Mutating a minibinder against CSON003136 from Culicoides sonorensis

Target, the CSON003136 protein: MPLQITVILLFILKNFNVHCASKYFMAESPILCPNNNQMIAKVKNYSLHNENKAVIVQAIIEVNETLKGPIELTITLEKCNMEKTKCSNFPPFNYPDTCPILTTTFFGTKFFERIEPKLECPLKVGNYTFNKSEIDFTQLEKVPFDVGRYKVKWMFYQSKGLAKKRMVMCFGATAKIMMSSNRGRKN

Starting minibinder: DVEKKFDELVKEYKELADDDDGKKIIDFFYKQVQKKKEKAGEEAFKIYAFIFILILLIFFSPN

Structure prediction before any mutation:
């Protein structure tokens, strides 16, 4: 009896401590890249806000020229402390062609289902509206990433038939990861 | 442990994928993250794992 009670108490204390010391994710600001207005795919009316465990995205992407694959994706992340006095950068993450990702049957997320018209390759001329597209970040919070401020940029390039690859779209966002005990503190 | 939770999450998404092309794409990204860890260490791994999870949340969210 004492041993069983001790094991139960240790289990309860372990689970209680996990619930009390969690981290949370919060999107902060949308980022438009400096040359956005000169890009083939211009990002317009870009906004972000948090609802529960999701980031809600609204935007218009104005595509002025048909974009044929392959479309390369480069992602950068800058990680800073909360005061932005110490920041780290790492080499970009590159993916050679995003077009196959758009065509998998697994690819039918809450994010892309609210984009009208549907994103596909070749990407035709037109305006693509993100009408409250959702990114559920509950799964991100399961991984104990460091507390701090994160700046993510997504850069899309086209190089086929060109002497030098060109950036066709660029956008980003800032976000923070905080301890749950600090969740109510702003400023 | 970031690596443990990351591996569990990637496995969960790969099991939820119901086609071979989706599984192959997830495997490609996972291998790239592991390659970056081997070349640049644990802090680089955390960065690339964060990026890959963002990719999973955006492109491969079945929930």

All structures and binding effects described here were computed, and none was measured.

Round 1. F29L/I55Y was predicted to be harmful. In binder helix 2, L29 kept the phenylalanine's contacts with target F93 and Y95. In helix 3, Y55 traded target I75 and W154 for L73 and I101, while binder L54 lost target V152 and binder I58 lost target W154. Tyrosine may have been too bulky for this hydrophobic patch, although the two mutations were not separated. The starting design remained the current lead.

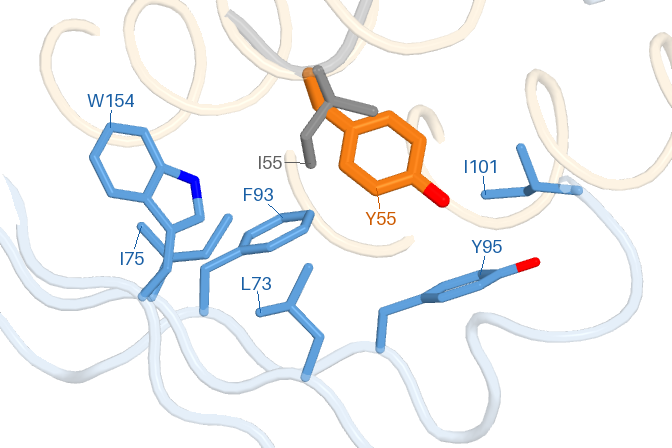
I55Y near target I75, I101 and W154, with the old side chain gray, the new one orange and target residues blue. Dashes in these pictures mark polar contacts in a single prediction; the text follows the consensus of the predictions, so the two can differ.

Round 2. With F6R, in helix 1, computed binding went down sharply. The phenylalanine had only grazed target V143, yet the variant could not be placed reliably on the target. So marginal a contact did not explain the loss; perhaps a charged side chain disturbed the binder's own hydrophobic core.

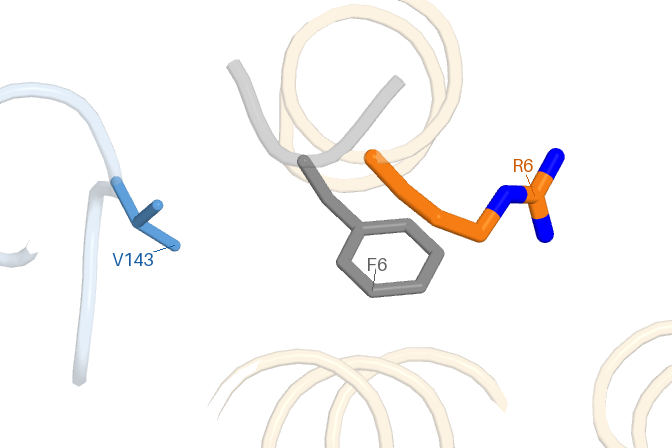
F6R beside target V143.

Round 3. I55A weakened the modelled interaction. Alanine no longer reached target I75 and W154, and the neighboring binder L54 again lost target V152. Binder D19 gained a contact with target F106, but the result suggested that position 55 needed enough nonpolar bulk to fill its space.

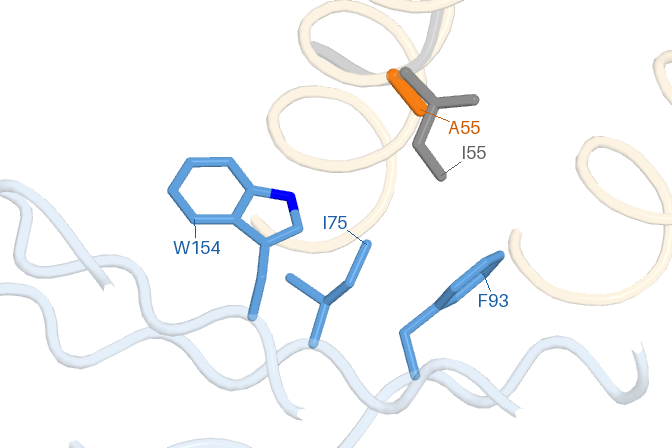
I55A with target I75, F93 and W154.

Round 4. F28A was predicted to be harmless, though no improvement. The helix 2 ring had rested against target Y95 and P96, whereas alanine made no lasting contact. That packing apparently contributed little, and the current lead was unchanged.

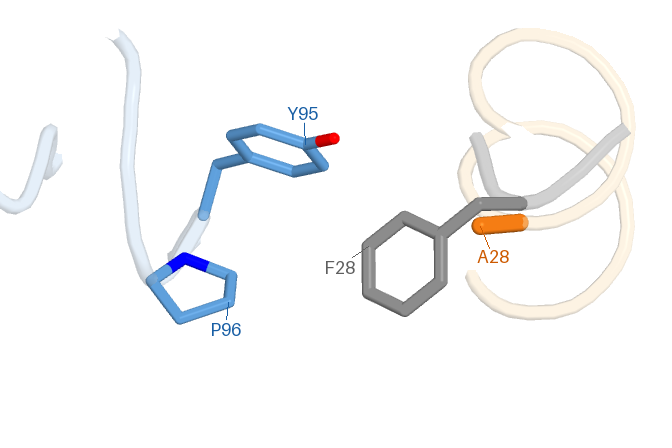
F28A opposite target Y95 and P96.

Round 5. L57R was expected to reduce affinity greatly. The helix 3 leucine had lain against target F137 and Q139. Arginine kept Q139 but left F137, forming a salt bridge with target D136 and a hydrogen bond to its backbone. These favorable-looking contacts did not account for the outcome; the long, positively charged side chain may have been costly to accommodate here.

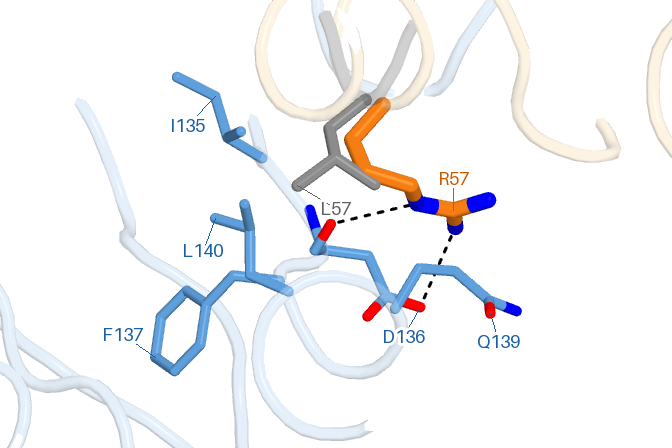
L57R among target D136, F137 and Q139.

Round 6. F28V/F29Y/I47L/I55M made the modelled interaction much weaker. Y29 retained target F93 and Y95, and L47, in helix 3, retained target L77, K79 and F90. V28 lost its hold on the target, and M55 exchanged target W154 for Y95. As in round 1, binder L54 and I58 lost target V152 and W154, respectively. Helix 3 may have sat less snugly, but no single mutation could be blamed.

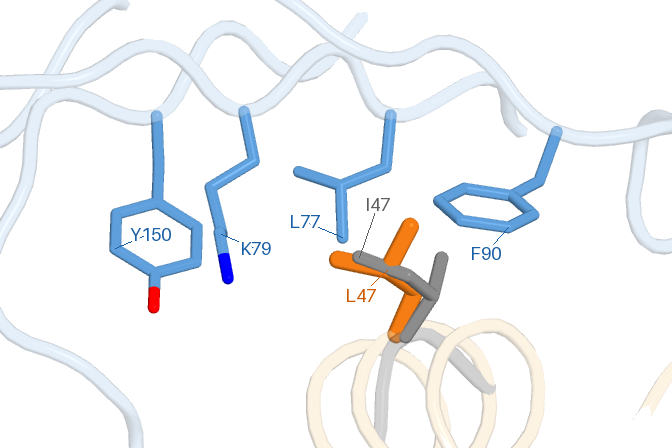
I47L against target L77, K79 and F90.

Round 7. After V2F/I55M, computed binding stayed about level. F2, in helix 1, covered the same target loop residues as valine, V143, P144 and F145. M55 held target I75 without W154, and binder E12 gained a salt bridge to target K142. Flexible, nonpolar methionine thus seemed acceptable at 55, at least alongside F2. Neither mutation was kept.

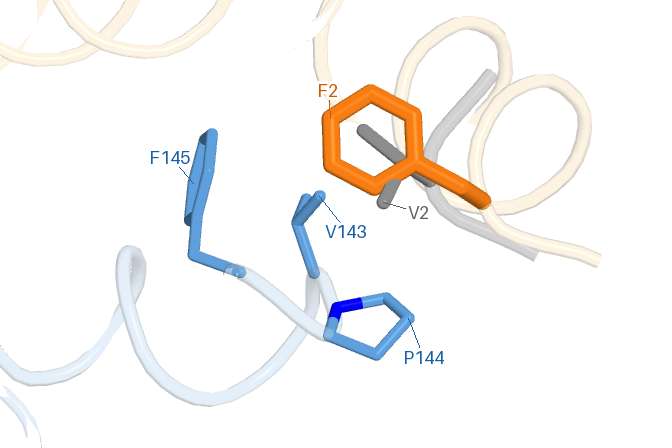
V2F at target V143, P144 and F145.

Round 8. L16Y/L57M was expected to leave affinity essentially unchanged. In helix 1, Y16 leaned on target F106, which leucine had merely brushed. M57 preserved the contacts with target F137 and Q139 and added L140, as suited a similar hydrophobic side chain. The extra contact brought no net predicted benefit, and the current lead stood.

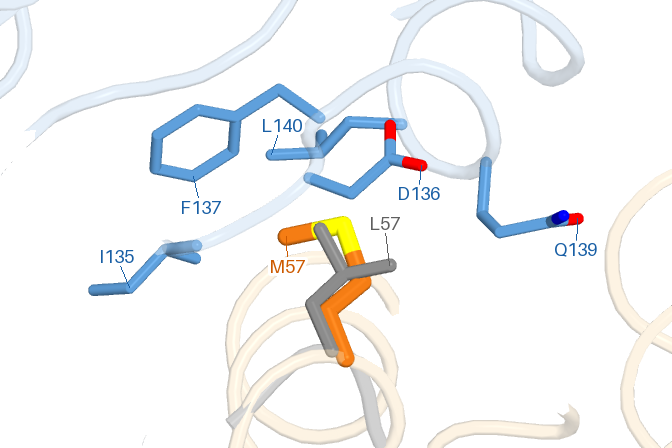
L57M with target F137, Q139 and L140.

Round 9. Y13E was predicted to be very harmful. The helix 1 tyrosine had lain against target Q139, which glutamate scarcely reached. Replacing a broad aromatic surface with a short, charged group probably removed useful packing, possibly within the binder as well.

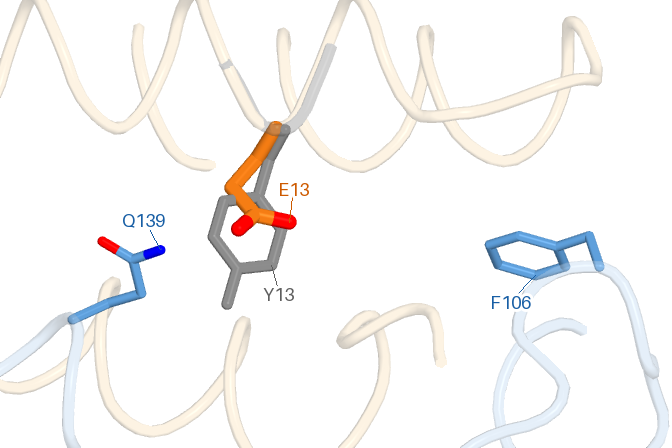
Y13E near target F106 and Q139.

Round 10. Computed binding fell steeply with D19E/E43H/A49L/F60V. Previously, the binder's loop residue D19 had hydrogen-bonded to target T105. Along helix 3, E43 had sat near the like-charged target D146, A49 had touched target F145, and F60 had met target I101 and F106. The variant yielded no trustworthy complex, so the damage could not be traced to a particular mutation.

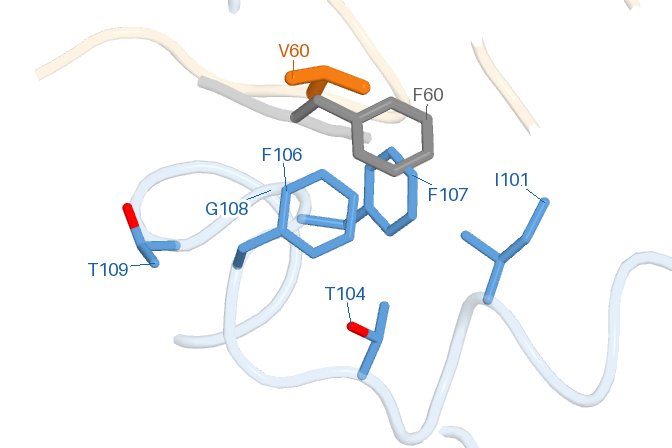
F60V near target I101, F106 and F107.

Round 11. K5W/Y48P/I55F/F60K was expected to reduce affinity severely. Its position on the target was too uncertain to read new contacts. Binder K5 had lain along target V143 and P144, while Y48 had touched target F93 and hydrogen-bonded to the backbone of P91. Proline could have broken helix 3, phenylalanine could have crowded position 55, and lysine put a charge at the hydrophobic site of F60, but none was tested alone.

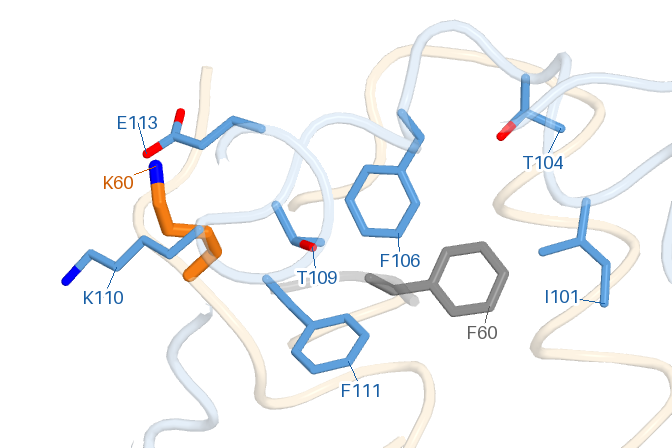
F60K, laid onto the earlier design's pose, near target I101, F106 and K110.

Round 12. Q32K had no clear effect on the modelled interaction. Like glutamine, the helix 2 lysine lay against target F93, and it also hydrogen-bonded to the backbone of target N94. An exposed hydrogen bond competes with water, which may be why it added little. The mutation was not adopted.

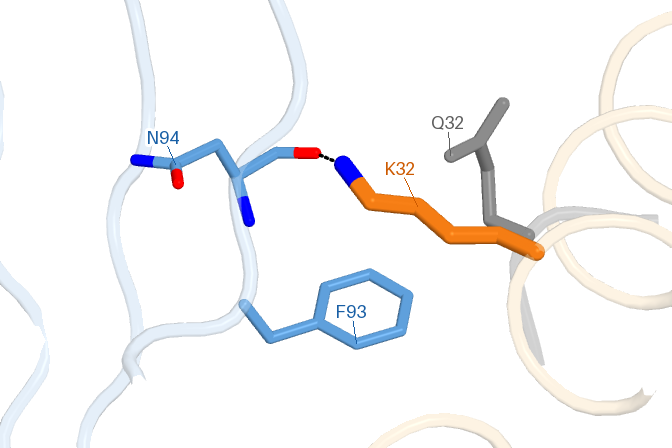
Q32K beside target F93 and N94.

Round 13. F6L/L57E was predicted to be harmless, without displacing the current lead. L6 made no persistent target contact, so its tolerance fitted the idea that position 6 mainly needed to be hydrophobic. E57 left target F137, approached the like-charged D136 and hydrogen-bonded to the backbone of target Q139. Neither losing F137 nor introducing a charge therefore seemed sufficient to explain round 5, which pointed to something particular to arginine.

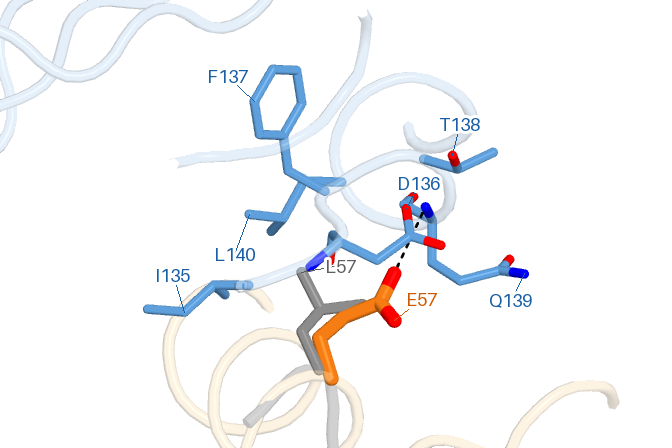
L57E among target D136, F137 and Q139.

Round 14. With F28E, computed binding went up. Glutamate gave up the ring's packing against target Y95 and P96 and hydrogen-bonded to Y95 instead. Nearby, binder D18 and D19 gained contacts with target T105, and binder I25 reached target P100. Because alanine had been neutral here, the benefit probably came from the new polar group more than from removing the ring. This variant became the current lead.

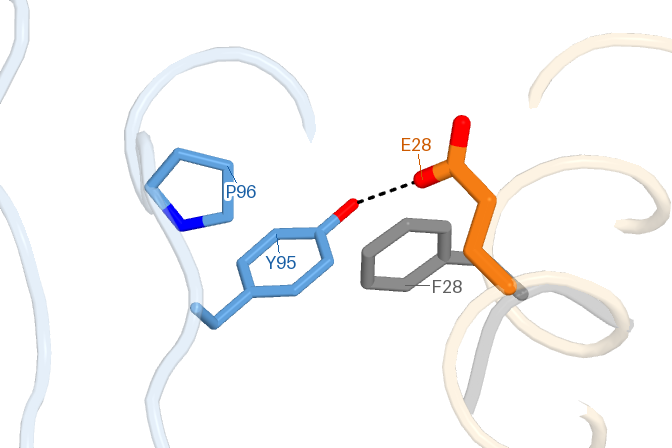
F28E opposite target Y95 and P96.

Round 15. Q32I/F50L, added to that lead, was expected to enhance affinity. I32 gave up a hydrogen bond to the backbone of target N94 but lay against both F93 and Y95, a nonpolar match for those rings. In helix 3, L50 kept target L77, L140, F145 and Y150 while releasing target F25 and I177, so the pocket apparently did not require an aromatic residue. Either mutation could have supplied the gain, and both were carried forward.

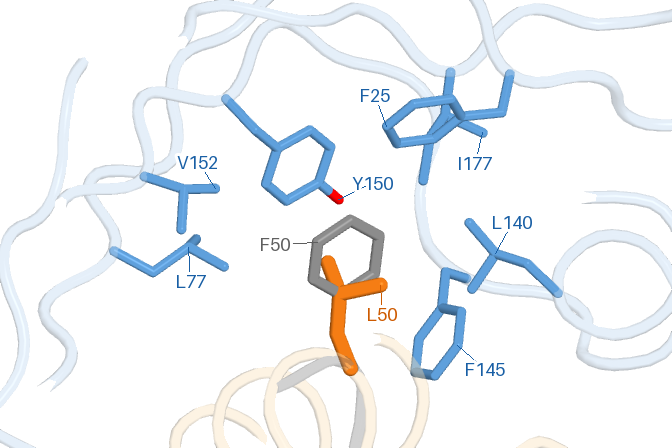
F50L in the pocket lined by target L77, L140, F145 and Y150.

Round 16. The modelled interaction got far weaker with D21Q/E28I/F60V/S61M. I28 still touched target Y95 but could not hydrogen-bond to it, and V60 swapped target I101 for F107. In the binder's tail, M61 reached target T109 and K110 but lost a backbone hydrogen bond to F106. Q21, in helix 2, met target P100. Binder L54 and I55 both lost target W154. The losses plausibly outweighed the new contacts, and the whole set was dropped.

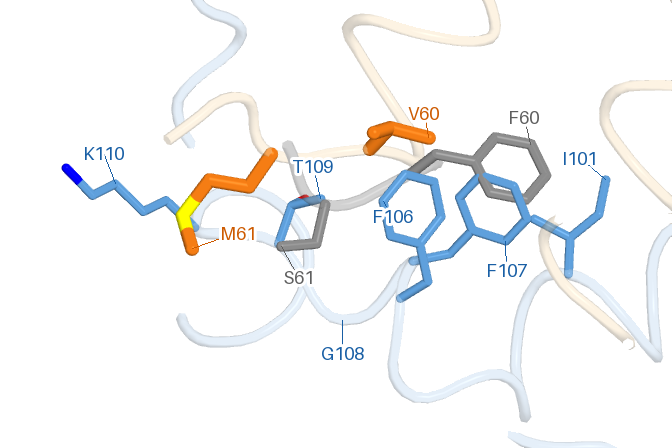
F60V/S61M near target I101, F106, T109 and K110.

Round 17. K5A/D18K/G22A/A40Y was predicted to be helpful. A5 kept target V143 but not P144, while the loop residue K18 moved from the edge of target T105 onto F107. In helix 2, Y40 reached target P91, where alanine had made no regular contact, and A22, like glycine, only skimmed target T104. Binder N63 gained a hydrogen bond to target E113. Ring packing against proline and a steadier helix may have contributed, but the four mutations were assessed, and kept, together.

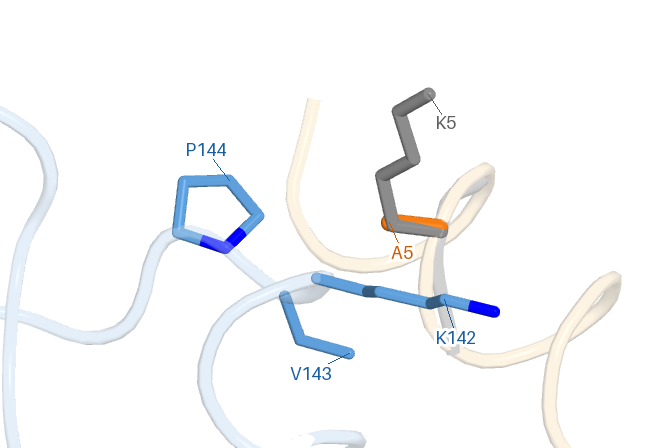
K5A beside target V143 and P144.

The best design was that of round 17, carrying K5A/D18K/G22A/F28E/Q32I/A40Y/F50L. Its complex was confidently modelled, and its predicted binding was far stronger than that of the starting design.

Final minibinder: DVEKAFDELVKEYKELAKDDDAKKIIDEFYKIVQKKKEKYGEEAFKIYALIFILILLIFFSPN

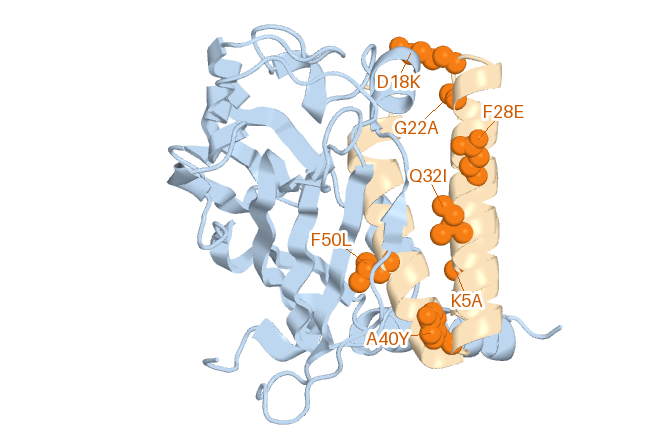
The whole final complex, with the target pale blue, the binder pale orange and side chains that differ from the start as orange spheres.

For this target, the predictions favored a hydrophobic helix 3 at the center of the interface. Binder I47, L50, I51, L54, I55 and I58 covered a surface including target I75, L77, F93, F145 and W154, while binder F59 and F60 met target I101. Position 55 suited a medium-sized nonpolar side chain, and leucine sufficed at 50. Around this center, the predictions favored tyrosine at binder 13 against target Q139, glutamate at 28 to hydrogen-bond with target Y95, and a hydrophobic residue at 6. Isoleucine at 32 and tyrosine at 40 were supported only in combination with other mutations.

The clearest things to avoid were arginine at 6 or 57, glutamate at 13 and alanine at 55. Aromatic residues at 55 and replacements of F60 appeared only in variants with weaker predicted binding, though never alone. An added salt bridge or hydrogen bond did not by itself ensure a predicted gain.